# Side-chain swaps in a nanobody against an EVE domain protein

The target is an EVE domain-containing protein from Streptomyces.

Target sequence: MTIVQNWIYCLRPAQTLMDGELATKEWVSALSETLPDRELCLAARRYMEPGDRVWFYFATPVREIAALAEVRSAPYELPGGSGPRWKVAVALDPHATSALCDQPVPLVALANQHPQGVFRATAADLALLEAHAGLRRERAA

Starting nanobody, numbered sequentially along the chain: QVQLQESGGGLVQAGGSLRLSCAASGSTIGNLYAGWYRQAPGKQREFVAISKGDYSFYAGSVKGRFTISRDNAKNTVYLQMNSLEPEDTAVYYCNVVISDRQYWGQGTQVTVSA

Folding the sequences together gives this model.
Amino acid sequence: MTIVQNWIYCLRPAQTLMDGELATKEWVSALSETLPDRELCLAARRYMEPGDRVWFYFATPVREIAALAEVRSAPYELPGGSGPRWKVAVALDPHATSALCDQPVPLVALANQHPQGVFRATAADLALLEAHAGLRRERAA
Amino acid sequence: QVQLQESGGGLVQAGGSLRLSCAASGSTIGNLYAGWYRQAPGKQREFVAISKGDYSFYAGSVKGRFTISRDNAKNTVYLQMNSLEPEDTAVYYCNVVISDRQYWGQGTQVTVSA
Repeated sequence: MTIVQNWIYCLRPAQTLMDGELATKEWVSALSETLPDRELCLAARRYMEPGDRVWFYFATPVREIAALAEVRSAPYELPGGSGPRWKVAVALDPHATSALCDQPVPLVALANQHPQGVFRATAADLALLEAHAGLRRERAA
Repeated sequence: QVQLQESGGGLVQAGGSLRLSCAASGSTIGNLYAGWYRQAPGKQREFVAISKGDYSFYAGSVKGRFTISRDNAKNTVYLQMNSLEPEDTAVYYCNVVISDRQYWGQGTQVTVSA
């Protein structure tokens, strides 16, 4: 039995994804509405697994979590790259991303007031994220 | 061990008010995450309200009518429910996160009659 992991993935305003796309909040919102099956290539953490969730934090000046994606691949290597060695494919969750775009989670609500890179969501942050995204809460043991 | 005890549910006529309480023992809630969820018969549990520090967030269907609050001296979280409607009928559950673990109460029934 595999536990779904929840990752917060920080995007700086000028940062490109591993496939060269500049993933602004506006671009991600539009993509989720028009081409939700399009896969995006992200830098991986080695233990990411298919089915994991990636919550996008858009850094200053936005300072909000406003999109959700699902990991679609195991980590893989891209030949000839000069960035992080491991990559994953993800696809946006259009319903959750729409809800998050309407009511994003602001930085002030997160435990980590200086989010950088890619890290695991805390249980309290995940509860906030799921509420904003319109996802149901499972009662955990 | 952390335990949560909900109270304050009952039968009320539409337009009425109720105040739910969730008293915690075994650990301090303080400014930590606390939330209220509800589940009507045959439906999935849905989000109602959350509080974490000074931040609060409400489901659209209850915004303006329900207020989450806390009294740290009593280690208790409240849900003030005003202008109740029959659609608010459900079992209401308190949820807190302490030391990265979730805790849930056993629930309190709220029934709103027309």

All structures and binding effects described here are computed predictions rather than measurements.

## Contacts across the three CDR loops

Consider Asn95 to Tyr with Asp100 to Ala in the binder's CDR3. Asn95 hydrogen-bonds to target Arg137, and Asp100 to the backbone of target Ala123. Does this candidate raise, lower or preserve predicted binding?

Result: It lowers it sharply, and no reliable pose emerges. Removing two small polar partners may be responsible, though their effects cannot be separated.

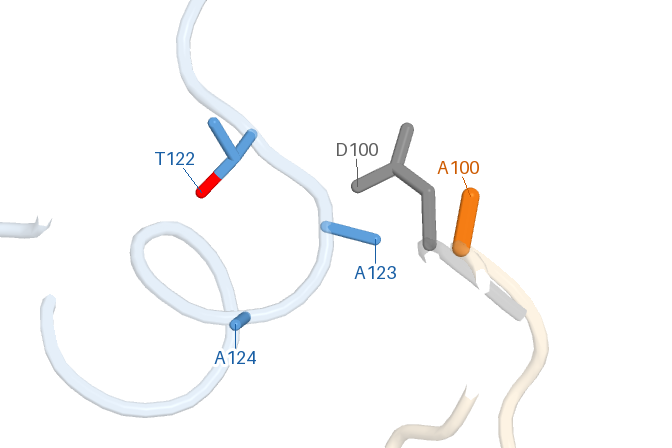
Asp100 to Ala beside target Thr122, Ala123 and Ala124, with the old side chain gray, the new one orange and target residues blue. Each close-up shows one of several predicted models, with close polar atoms joined by dashes; the text counts only contacts that most of the models share.

Binder Tyr33 in CDR1 rests on target Ala127 and Leu128, while Phe57 in CDR2 meets target Gln103, Ala131 and His132. Does Tyr33 to Met with Phe57 to Leu improve predicted binding, or is it a liability?

Result: It's a major liability, leaving the placement uncertain. Both replacements are hydrophobic, so shape probably matters too.

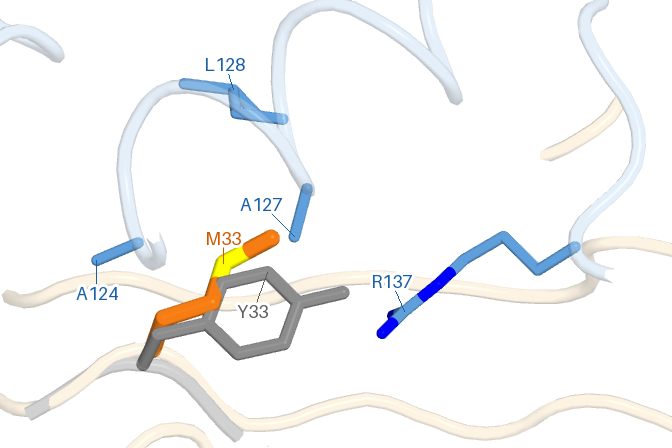
Tyr33 to Met near target Ala124, Ala127 and Leu128.

This candidate combines Tyr33 to Asn, Tyr55 to Phe and Val97 to Leu. On the target, Tyr33 covers Ala127 and Leu128, and Val97 touches Ala123 and Ala124. Tyr55, in CDR2, lies against target Pro106, Ala109 and Leu128 and hydrogen-bonds to His132. Is predicted affinity gained or lost?

Result: Much is lost, with no dependable pose. Asn offers less nonpolar surface and Phe lacks the hydroxyl, but any of the swaps could be responsible.

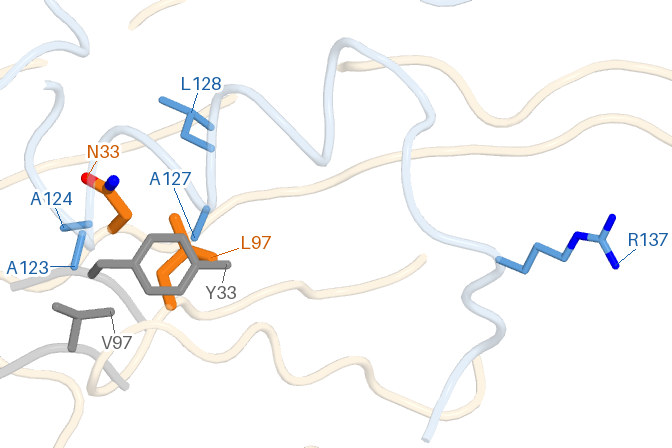
Tyr33 to Asn and Val97 to Leu near target Ala123, Ala124, Ala127 and Leu128.

Is Tyr33 to Lys with Asp100 to Asn better, worse or the same for predicted binding? The old residues contact the target's Ala127–Leu128 patch and Ala123 backbone, respectively.

Result: Far worse, and the binder finds no clear position. A charge on that nonpolar patch may be costly, as may neutralizing Asp100.

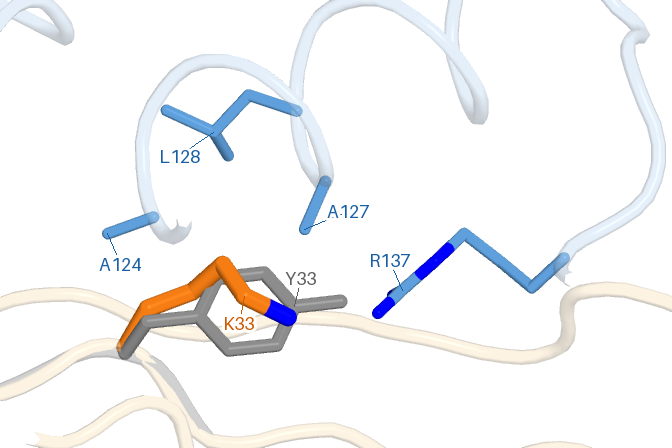
Tyr33 to Lys, overlaid on the earlier pose, near target Ala127 and Leu128.

Would Phe57 to Gln alone, replacing the ring against target Gln103, Ala131 and His132, be a predicted gain or loss?

Result: A large loss, without a trustworthy pose. A flexible polar amide probably cannot replace the ring's broad, flat packing surface.

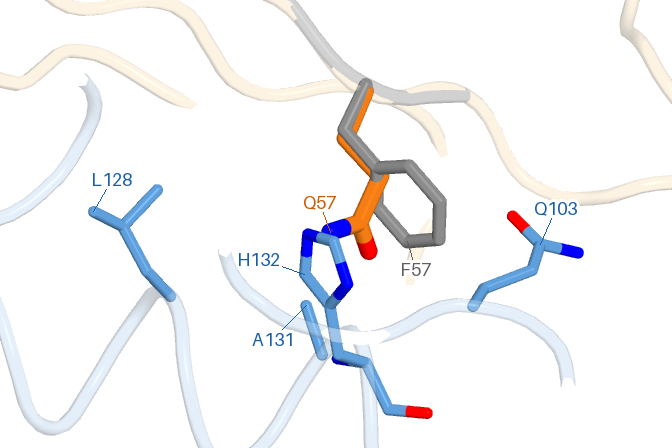
Phe57 to Gln, overlaid on the earlier pose, near target Gln103, Ala131 and His132.

Would Tyr33 to Phe with Asp100 to Leu be expected to mature affinity? Tyr33 sits on target Ala127 and Leu128, and Asp100 bonds to the target's Ala123 backbone.

Result: No, predicted affinity erodes badly and the pose is unresolved. Leu cannot form Asp100's hydrogen bond, though the swap at 33 may also contribute. The starting design remains the current lead.

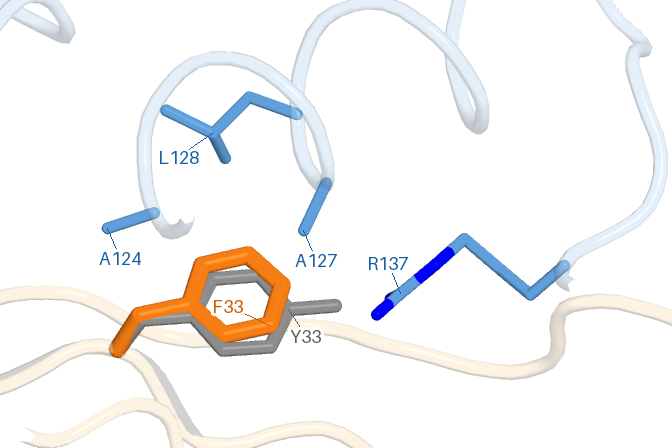
Tyr33 to Phe, overlaid on the earlier pose, near target Ala127 and Leu128.

## The contact with target Arg137

Consider Gln102 to Glu in CDR3, where the glutamine hydrogen-bonds to target Arg137. Does it raise, lower or preserve predicted binding?

Result: It raises it, and Glu102 joins the current lead. The similarly sized acid forms a salt bridge with Arg137. This apparently outweighs losing the Asn95 hydrogen bond and Trp104 packing with that arginine, along with Tyr33's contact with target Leu128.

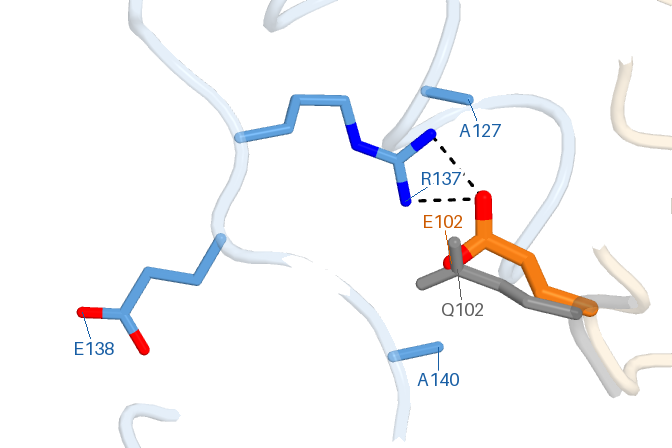
Gln102 to Glu near target Arg137, Glu138 and Ala140.

## The CDR2 aromatic pair

Does Phe57 to Lys, changing the residue that meets target Gln103, Ala131 and His132, improve predicted binding, or is it a liability?

Result: It's a severe liability. The binder adopts a different pose, with Lys57 against target Ala30. As with Gln, the original site seems to need the ring.

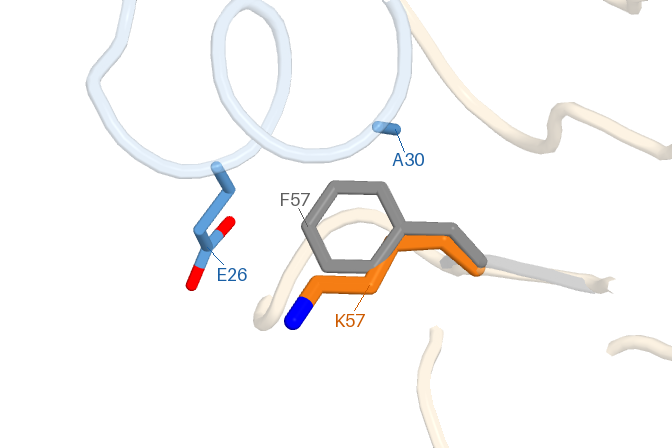
Phe57 to Lys near target Glu26 and Ala30, with the old binder overlaid on the new pose.

Does Tyr55 to Trp with Phe57 to Ser and Asn95 to Lys gain or lose predicted affinity against the current lead? The two rings span the target from Gln103 and Pro106 to His132, while Asn95 now only grazes target Arg137.

Result: It loses heavily, and no credible pose appears. Ser removes a ring, Trp adds bulk and Lys may repel Arg137, so the cause is unclear.

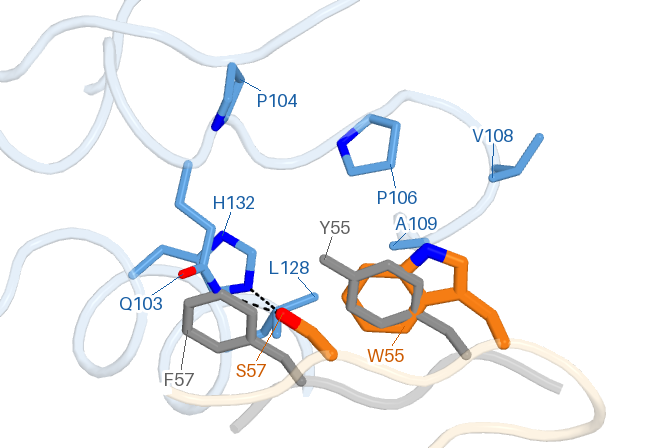
Tyr55 to Trp and Phe57 to Ser near target Gln103, Pro106, Ala109 and His132.

Is Tyr55 to Gln with Phe57 to Trp and Tyr58 to Ser better, worse or the same for predicted binding? Both Tyr55 and Phe57 contact target His132 and nearby residues, whereas Tyr58 has no lasting target contact.

Result: Much worse, with the placement in doubt. Keeping an aromatic at 57 is not enough in this combination, perhaps because Trp fits differently or Tyr55's packing is gone.

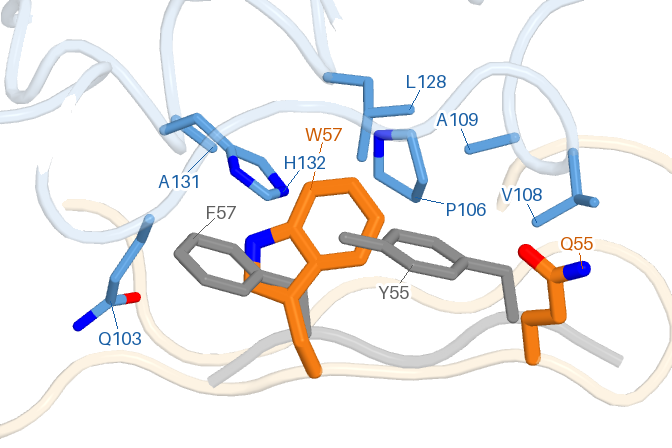
Phe57 to Trp and Tyr55 to Gln, overlaid on the earlier pose, near target Gln103, Pro106, Leu128 and His132.

## Around the target helix from Ala123 to Leu128

Would Lys52 to Arg with Val97 to Ile and Ile98 to Lys be a predicted gain or loss? Lys52, in CDR2, forms a salt bridge with target Asp125 and a hydrogen bond to the target's Ala109 backbone. Val97 touches target Ala123 and Ala124, and Ile98 makes no regular contact.

Result: A gain, and all three swaps enter the current lead. Arg52 keeps both polar interactions and adds packing on target Ala111 and Ala124. Ile97 retains valine's partners, and Lys98 stays out of steady contact. Tyr33 regains target Leu128, and Asp100 now also packs against target Ala123. Closer packing is a plausible explanation, but no single swap can be credited.

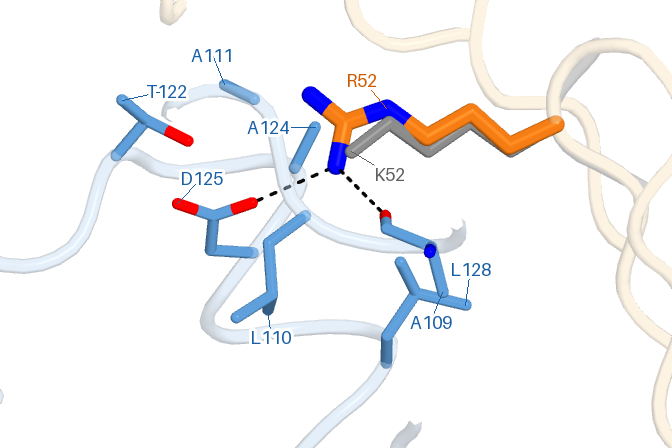
Lys52 to Arg near target Ala109, Ala111, Ala124 and Asp125.

Would Leu32 to Asp with Tyr33 to Leu, both in CDR1, be expected to mature affinity? Leu32 has no persistent target contact, and Tyr33 now covers target Ala124, Ala127 and Leu128.

Result: Yes, predicted affinity matures, and both swaps carry into the current lead. Leu33 keeps all three partners, Asp32 has none, and binder Ile50 gains contact with target Ala127. Compact leucine may suit this nonpolar helix face, although an indirect effect of Asp32 is possible.

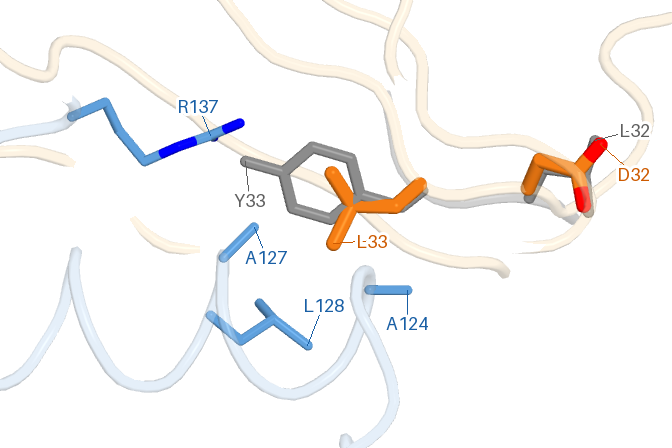
Tyr33 to Leu and Leu32 to Asp near target Ala124, Ala127 and Leu128.

Consider Arg52 to Tyr. The arginine pairs with target Asp125, bonds to the Ala109 backbone and touches Ala111. Does the swap raise, lower or preserve predicted binding?

Result: It lowers it. Tyr52 settles against target Ala124 and Leu128 but makes neither polar interaction. Packing alone seems a poor substitute for what Lys and Arg both supply.

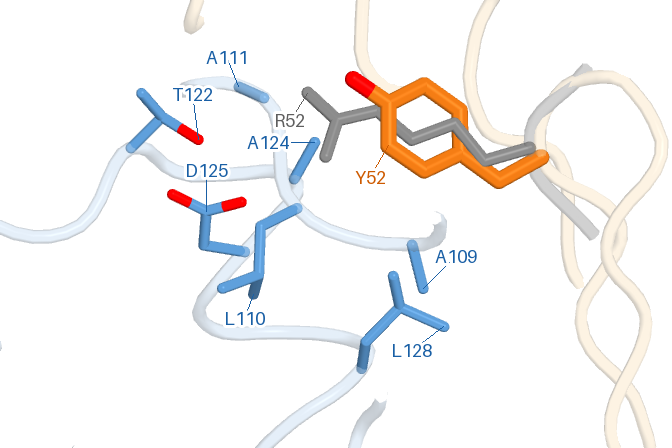
Arg52 to Tyr near target Ala109, Ala124, Asp125 and Leu128.

Leu33 nestles against target Ala124, Ala127 and Leu128. Does Leu33 to Arg improve predicted binding, or is it a liability?

Result: It's a major liability. The pose shifts, and Arg33 reaches target Asp125 and the Ala109 backbone, Arg52's partners in the current lead. In the binder framework, Tyr37 moves from target Arg137 to Ala124 and Ala127, and Gln44 loses its packing on target Arg136. The new salt bridge apparently comes at the expense of the wider fit.

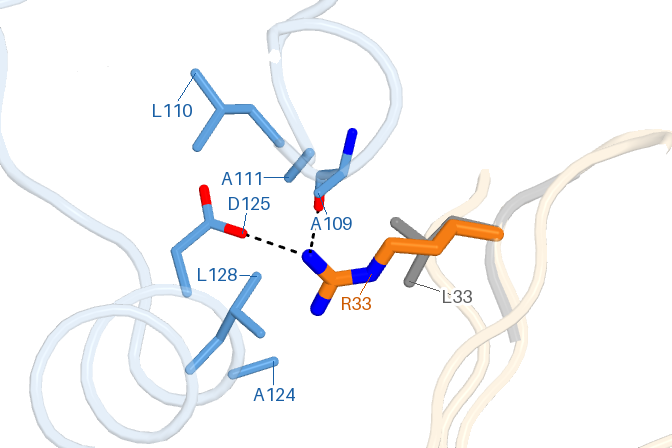
Leu33 to Arg near target Ala109, Asp125 and Leu128, with the old binder overlaid on the new pose.

## Binder Tyr55 and the surface around target His132

Does Tyr55 to Leu with Phe57 to Met gain or lose predicted affinity? On the target, Tyr55 contacts Pro106, Ala109, Leu128 and His132, and Phe57 contacts Gln103, Ala131 and His132.

Result: It loses a great deal. Leu55 touches only target Val108 and Ala109, with no hydrogen bond to His132, and Met57 keeps Gln103 and His132 but misses Ala131. These aliphatic chains seem unable to span the surface as the rings do.

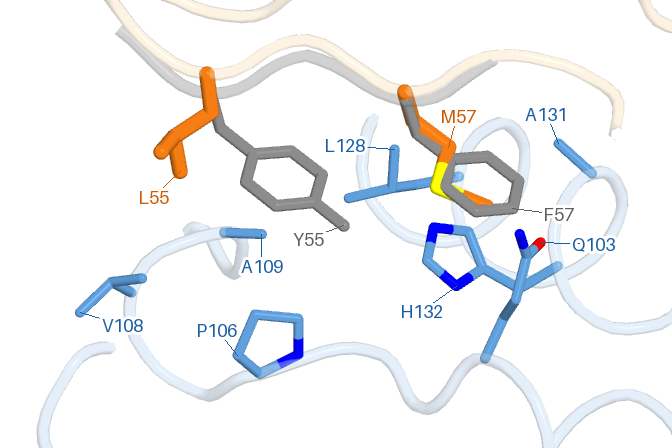
Tyr55 to Leu and Phe57 to Met near target Gln103, Val108, Ala109, Ala131 and His132.

Is Tyr55 to Asp with Asp100 to His better, worse or the same for predicted binding? Tyr55 links the target's Pro106 loop to Leu128 and His132, and Asp100 both packs against and bonds to target Ala123.

Result: Far worse, with no convincing pose. Asp55 would put a short, charged group on mostly nonpolar ground, and His100 may disrupt the backbone bond.

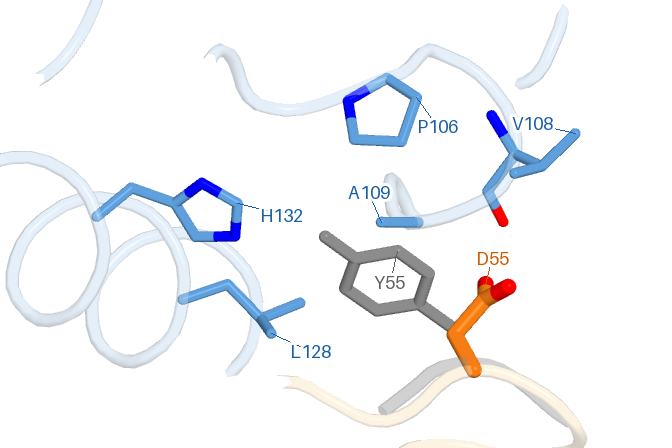
Tyr55 to Asp, overlaid on the earlier pose, near target Pro106, Ala109, Leu128 and His132.

## The interface as a whole

The best design carries Leu32 to Asp, Tyr33 to Leu, Lys52 to Arg, Val97 to Ile, Ile98 to Lys and Gln102 to Glu. It is predicted to bind far better than the start, with a confidently modelled interface.

Final sequence: QVQLQESGGGLVQAGGSLRLSCAASGSTIGNDLAGWYRQAPGKQREFVAISRGDYSFYAGSVKGRFTISRDNAKNTVYLQMNSLEPEDTAVYYCNVIKSDREYWGQGTQVTVSA

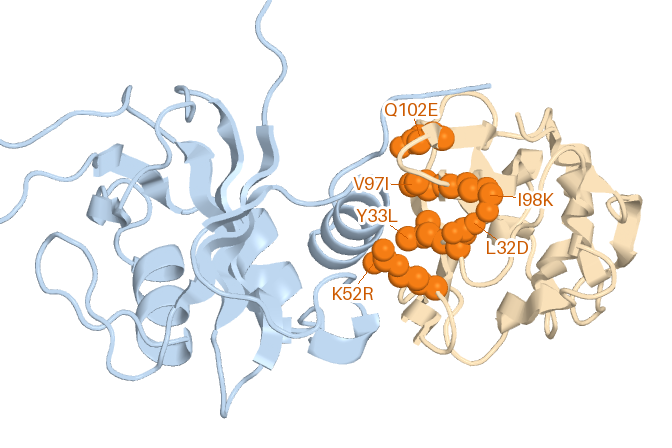
The final complex, with the target pale blue, the binder pale orange and side chains that differ from the start as orange spheres.

The predictions favor nonpolar packing along the target helix: binder Leu33 and Ile50 against Ala127 and Leu128, Ile97 against Ala123 and Ala124, and Phe47 against Ala131. Beside these, they favor complementary charges, with a long basic side chain at binder position 52 for target Asp125 and Glu102 for target Arg137. Binder Tyr37 and Asn95 also hydrogen-bond to that arginine in the final model, and Gln44 to target Arg136.

They also favor keeping binder Phe57 and Tyr55 around target His132, and Asp100 at the target's Ala123 backbone. Every candidate altering these fares much worse, though only Phe57 is tested alone. The clearest swaps to avoid are Gln or Lys at binder position 57, Arg at 33, and Tyr in place of the positive charge at 52.